The target is a putative pre-16S rRNA nuclease from the Parcubacteria group.

Target sequence: MTDVKILAIDFGQKNIGLAVSNQNETIAFPHSVLTNDRQLLRNLEKIVSTEGVEKIVLGESLYKKNTKNNEQLIQFKQELTQRLNLPIDCEDELLTSEAIRAIKPQTKKHRHDLAAMLILEAYLKRKHN

Starting minibinder sequence: SKEEALRYLKAFVKGNFRILKALRKKGVDKKVLAEAFDKASFGMEEIEKIAAKDKEAERKFEEAANKAKSHEELVELYEKSI

A model of the two together, with the target as the first chain:
Amino acid sequence: MTDVKILAIDFGQKNIGLAVSNQNETIAFPHSVLTNDRQLLRNLEKIVSTEGVEKIVLGESLYKKNTKNNEQLIQFKQELTQRLNLPIDCEDELLTSEAIRAIKPQTKKHRHDLAAMLILEAYLKRKHN
Amino acid sequence: SKEEALRYLKAFVKGNFRILKALRKKGVDKKVLAEAFDKASFGMEEIEKIAAKDKEAERKFEEAANKAKSHEELVELYEKSI
């Protein structure tokens, strides 16, 4: 398989956390936090272009979450596919969700991007095993 | 400085490693998770501040990051480069 930069997304109703991989897809780094507003897909498109992202990983826990949040996540995934035309994989966030809920952020600035990093780290470890 | 960047990188790797262990084991102590998250956030934030001020440090960090297969290896490669 060709190694590509991967963007992981921690989708939330108000904020979106972003993390990116290195080019070898072995390490995840936090990137930024975006507001979930009308500019979201445009801002994501810019980041995808700037970072050279060719795959998206979306955190997903459809089995144990609020049904309304799941509907928003499904719709967001469809919009991502239509707008960015990139492969989208999902990371089962059951373990990630428990870790995220246990973590108390020290600064508001980094919590969502660090959550996205945890999603990407889990994905990368699974991919390489 | 390069030494300062390395110190913050080590804090980031240590915090990130603890987070990964927690993700794989389930039910790990909340204090361990919180501590690891704080160290990861602190170290990365400081690395970003240093990179904004020192383009050579940013370039060397990026070069090491593109070679490394783990955060531990990243620290080793970056330290070797400075």

All structures and binding outcomes here come from a model, and none has been measured.

The first mutant is A68->F, in a binder loop where the alanine backbone hydrogen bonds to target T26. The predicted binding call against the starting design is a large loss. The mutant has no reliable pose, and a plausible reading is that the loop cannot fit a ring while holding its backbone against the target. The start remains the working design.

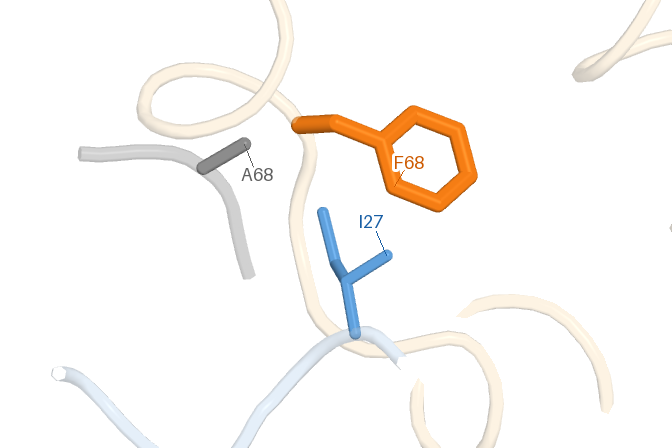
A68->F laid onto the earlier pose near target I27, with the old side chain gray, the new one orange and the target blue. Each close-up shows one of several predicted models, with close polar atoms joined by dashes; the text counts only contacts that most of the models share.

E48->F replaces a glutamate in binder helix 2 that only grazes target H110. The modelled effect on binding is negative. No dependable pose emerges, and so faint an original contact does not explain the loss. E48 stays.

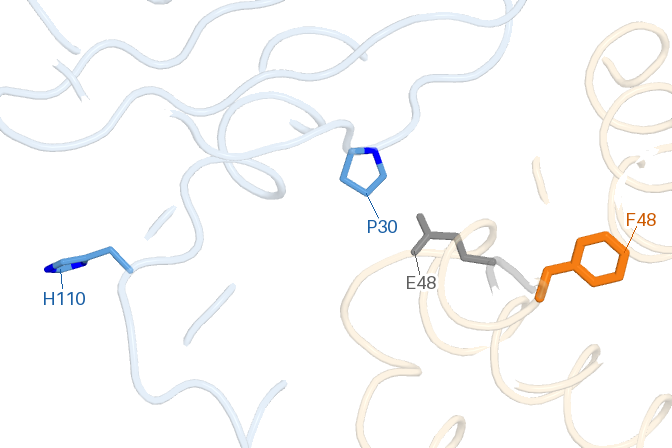
E48->F with target P30 and H110.

F37->I + S41->K also changes helix 2, where F37 rests against target I103, R111 and L114, and S41 against target H110. The pair is predicted to strongly disfavor binding. The model cannot place this mutant with confidence. Isoleucine may cover too little surface, or lysine may be repelled by the target's nearby basic residues, but the two effects cannot be separated. Neither substitution is kept.

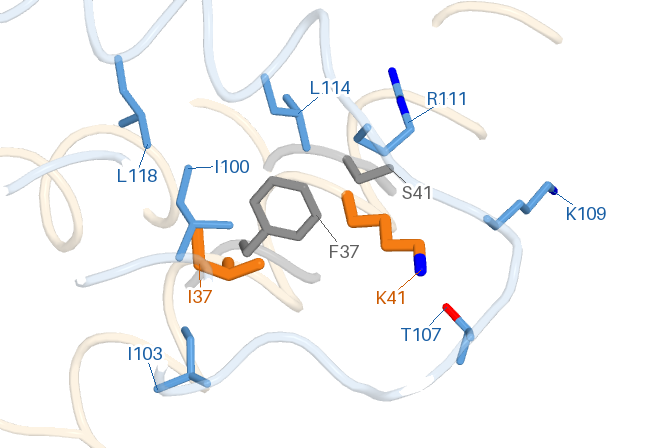
F37->I + S41->K with target I100, I103, K109, R111 and L114.

N16->H sits in binder helix 1, where the asparagine lies against target M117. The computed binding call is a large gain. Histidine keeps that contact and adds a hydrogen bond to target E121, while binder A34 and F37 pick up target I103 and T107. The ring probably suits this spot because it offers a flat face to the methionine and a donor to the carboxylate. This mutant becomes the working design.

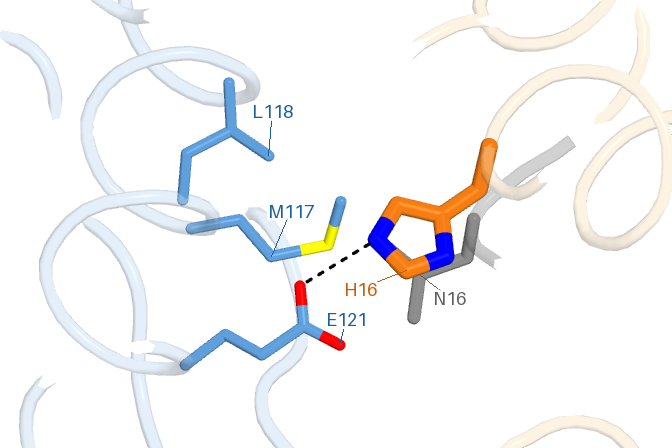
N16->H with target M117, L118 and E121.

H16->Q + K30->N replaces that histidine, with its M117 and E121 contacts, along with a helix 2 lysine that leans on target I103. The predicted effect is strongly negative, and no trustworthy pose results. Since asparagine also fares worse than histidine at 16, an amide may be a poor stand-in for the ring, though K30->N could contribute. Both are dropped.

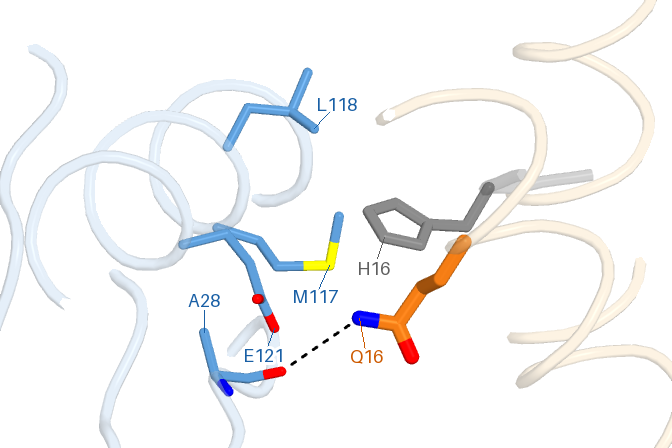
H16->Q with target A28, M117, L118 and E121.

A65->F is in binder helix 3, where alanine touches target F29 and makes a backbone hydrogen bond to target N22. In the model, the substitution favors binding. Phenylalanine retains the bond and spreads across target V20, S21, N22, I27 and F29. Binder L9, F12 and M44 now also meet target F29. The ring appears to fill out a hydrophobic cluster on the target's strands, and it joins the working design.

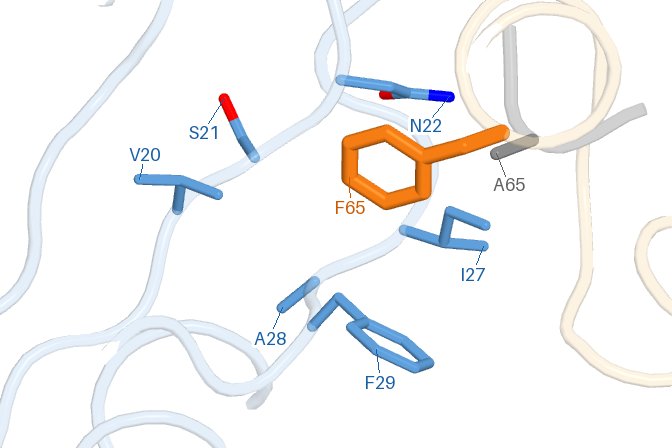
A65->F with target V20, S21, N22, I27 and F29.

A40->K lengthens a helix 2 residue that sits against target L114. The predicted call is a large loss. There is no reliable pose to inspect, but a long, charged side chain likely has too little room beside the leucine. A40 stays.

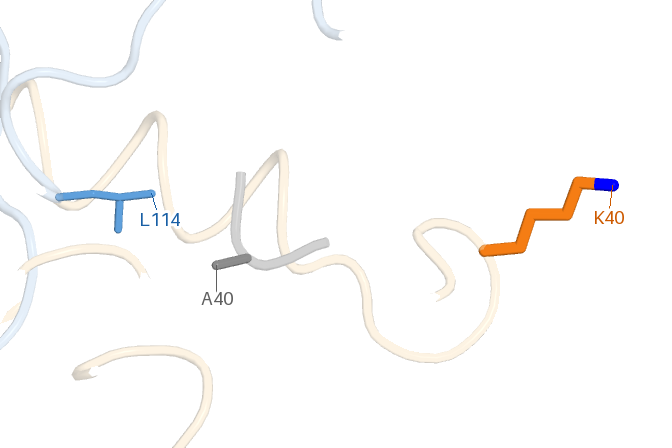
A40->K laid onto the earlier pose beside target L114.

F37->W + H71->L alters two separate patches. Binder F37 contacts target I100, I103, R111 and L114, while H71, in helix 4, touches target I27 and hydrogen bonds to the backbone of target A28. The computed effect on binding is positive. Tryptophan keeps I100, I103 and L114 and trades R111 for P105 and A115, while leucine moves to target M117. Elsewhere, binder V28 gains target A99, binder F61 and E62 gain target M1, and binder N66 loses target Q23. Broader nonpolar packing may outweigh the lost hydrogen bonds, although neither substitution can be credited alone. Both enter the working design.

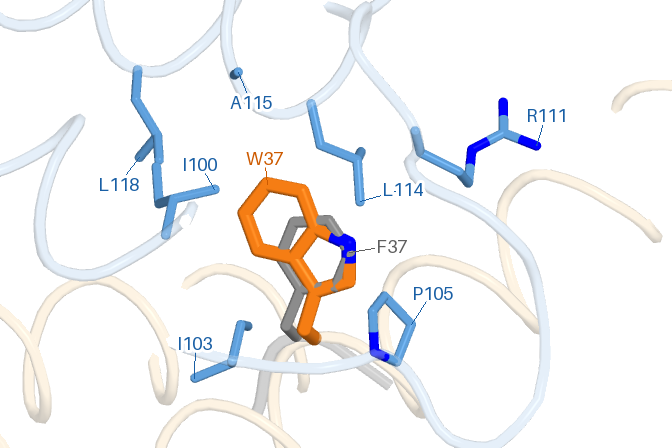
F37->W with target I100, I103, P105, L114 and A115.

F65->Y adds a hydroxyl to the binder ring that lies among target M1, V20, S21, N22, I27 and F29. This is predicted to strongly disfavor binding. The mutant lacks a convincing pose, perhaps because the snug, largely nonpolar site offers the hydroxyl neither space nor a partner. F65 is retained.

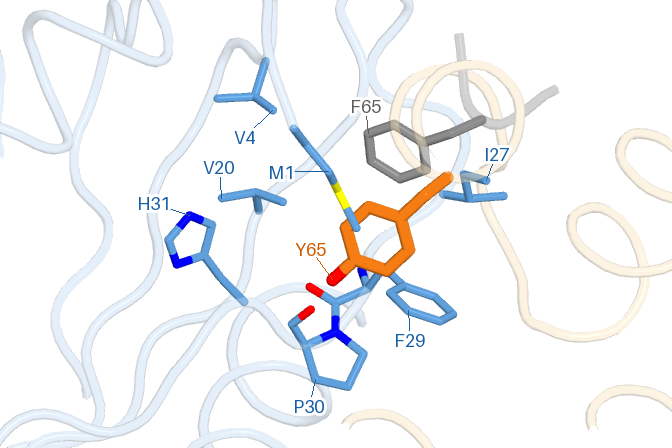
F65->Y laid onto the earlier pose among target M1, V4, V20, I27 and F29.

E62->R reverses the charge of a helix 3 residue that touches target M1. The modelled call is essentially no change. Arginine forms a salt bridge with target D3, and binder helix 2 gains contacts with target Q106, K108 and K109, but the contacts with target M1 and A99 disappear. These shifts may cancel, and a salt bridge near a chain end is often worth little. The working design keeps E62.

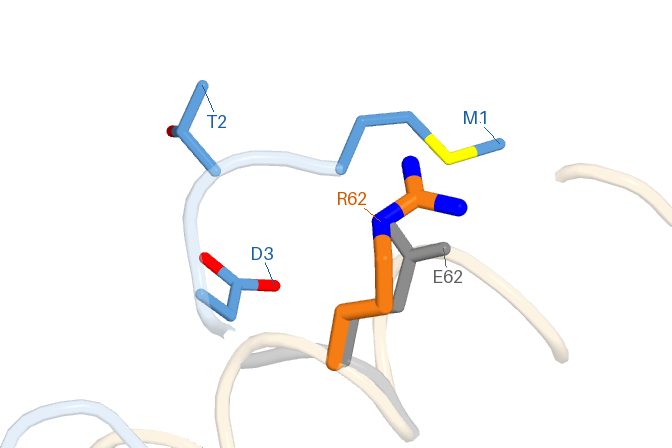
E62->R with target M1, T2 and D3.

A40->V puts a branched side chain in place of the binder alanine, which now only brushes target L114. The predicted effect is strongly negative. Valine makes no lasting target contact, binder V28 and L33 lose target A99, and binder W37 loses target I100. Together with the lysine result, this suggests that extra bulk at 40 disturbs how helix 2 sits. The substitution is discarded.

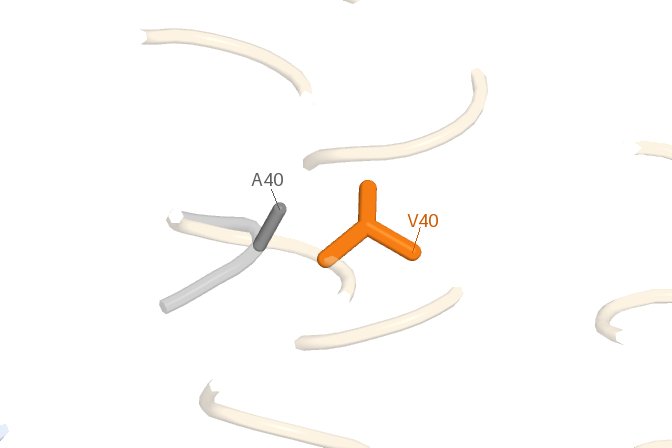
A40->V, with the earlier binder laid onto the new pose and no target residue close enough to draw.

L20->F enlarges a helix 1 residue in light contact with target L118 and E121. By the model's estimate, it strongly disfavors binding. No credible pose is found. The ring might crowd the neighboring bond from binder H16 to target E121, but the contacts do not establish a cause. L20 stays.

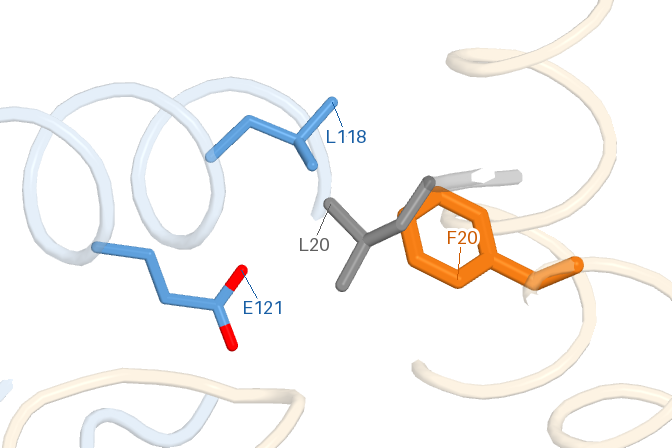
L20->F laid onto the earlier pose near target L118 and E121.

E48->K changes a binder glutamate that, in the current working design, forms a salt bridge with target R111 and lies close to the like-charged target D113. The computed call is a large loss, with no dependable pose. Lysine might suit D113, but it would put a positive charge next to R111. Both lysine and phenylalanine fare worse here, so the acid itself probably matters, and it is kept.

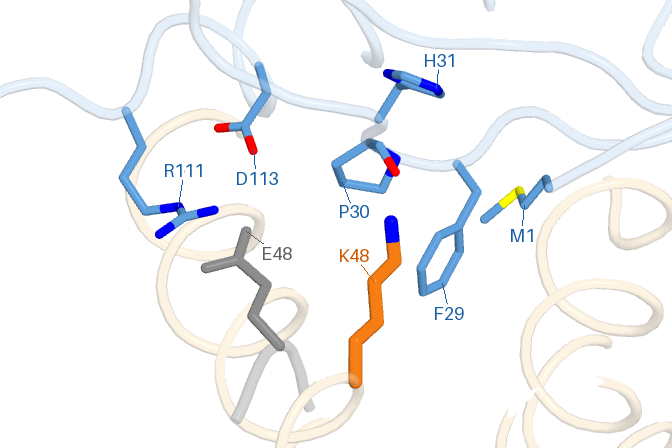
E48->K laid onto the earlier pose near target P30, H31, R111 and D113.

L23->R + A68->V replaces a helix 1 leucine resting on target L118 and the loop alanine whose backbone bonds to target N22 and T26. The predicted effect is strongly negative. Arginine leaves L118 and hydrogen bonds to target T96, while valine keeps the backbone bonds and touches target I27. Binder N66 regains target Q23, but contacts with target A99 and M1 are lost elsewhere. Lost hydrophobic packing at 23, added bulk at 68, or both could be responsible. Neither is carried forward.

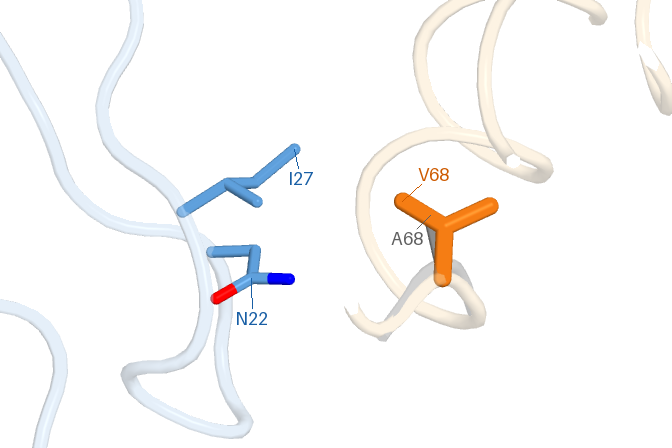
A68->V with target N22 and I27.

K30->S shortens the helix 2 lysine that lies along target A102 and I103. Its influence on binding is predicted to be about neutral. Serine hydrogen bonds to target Q106 instead, and binder W37 and D38 gain target H110 and K108. Meanwhile binder V28 loses target A99, and binder R24 approaches the like-charged target K125. The position seems able to trade packing for a polar contact. The working design keeps K30.

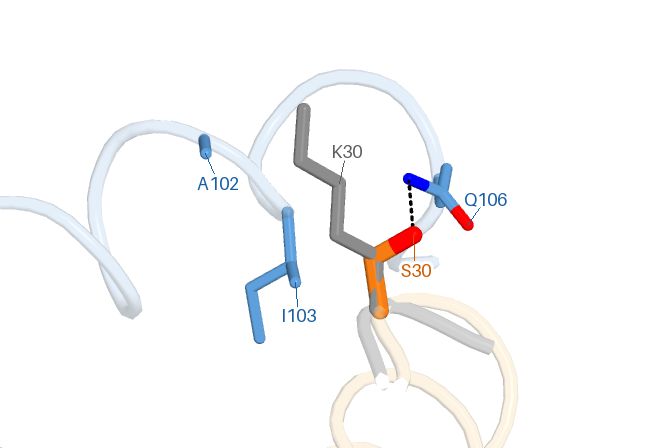
K30->S with target A102, I103 and Q106.

E62->L makes the binder residue beside target M1 nonpolar. The predicted call is little or no change. Leucine finds no stable partner, binder F61 and F65 lose target M1, and binder V28 loses target A99, while binder E45 gains target K109. As with arginine, giving up M1 appears to cost little. E62 stays.

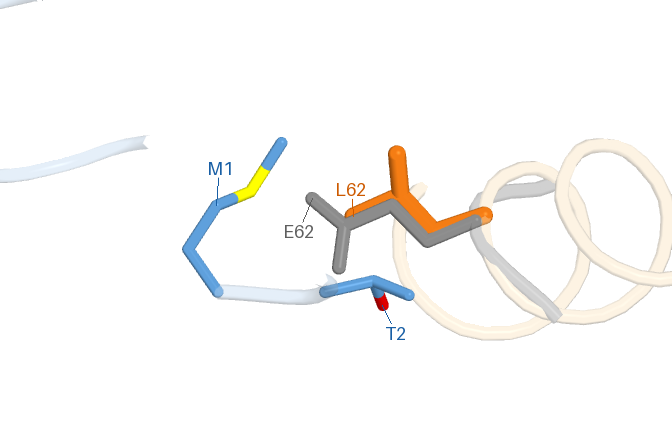
E62->L with target M1 and T2.

The best design overall carries N16->H + F37->W + A65->F + H71->L. It has a confidently modelled interface and is predicted to bind far better than the start.

Final sequence: SKEEALRYLKAFVKGHFRILKALRKKGVDKKVLAEAWDKASFGMEEIEKIAAKDKEAERKFEEAFNKAKSLEELVELYEKSI

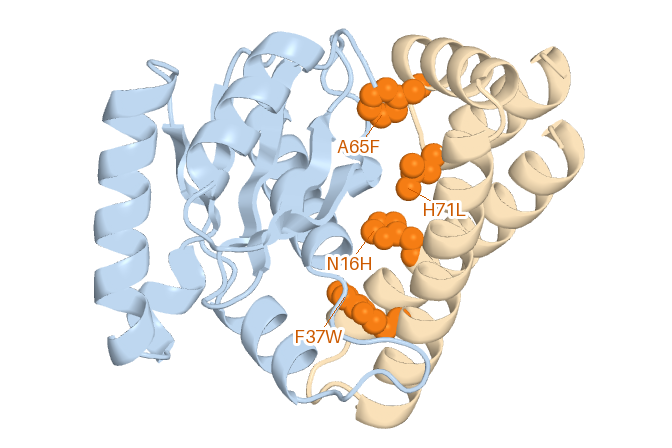
The whole final complex, with the target pale blue, the binder pale orange and side chains that differ from the start as orange spheres.

Against this target, the predictions favor well-fitted rings at a few binder positions. Histidine at 16 packs against target M117 and hydrogen bonds to target E121. Phenylalanine at 65 covers the strand surface around target V20, I27 and F29. Tryptophan at 37 lies against target I100, I103 and L114, and is favored together with leucine at 71, which meets target M117. Nonpolar binder residues F12, I19, L23, L33, M44 and L74 support these patches.

The predictions also favor glutamate at binder position 48 near target R111, and alanine at 40 and at 68, where the loop backbone bonds to the target. Binder positions 30 and 62 look more forgiving, and contact with target M1 seems dispensable. They argue against a hydroxyl on the ring at 65, phenylalanine at 20 or 68, larger side chains at 40 and removing the acid at 48. Isoleucine at 37, lysine at 41, glutamine at 16, asparagine at 30, arginine at 23 and valine at 68 are also suspect, though each appears only within a losing pair.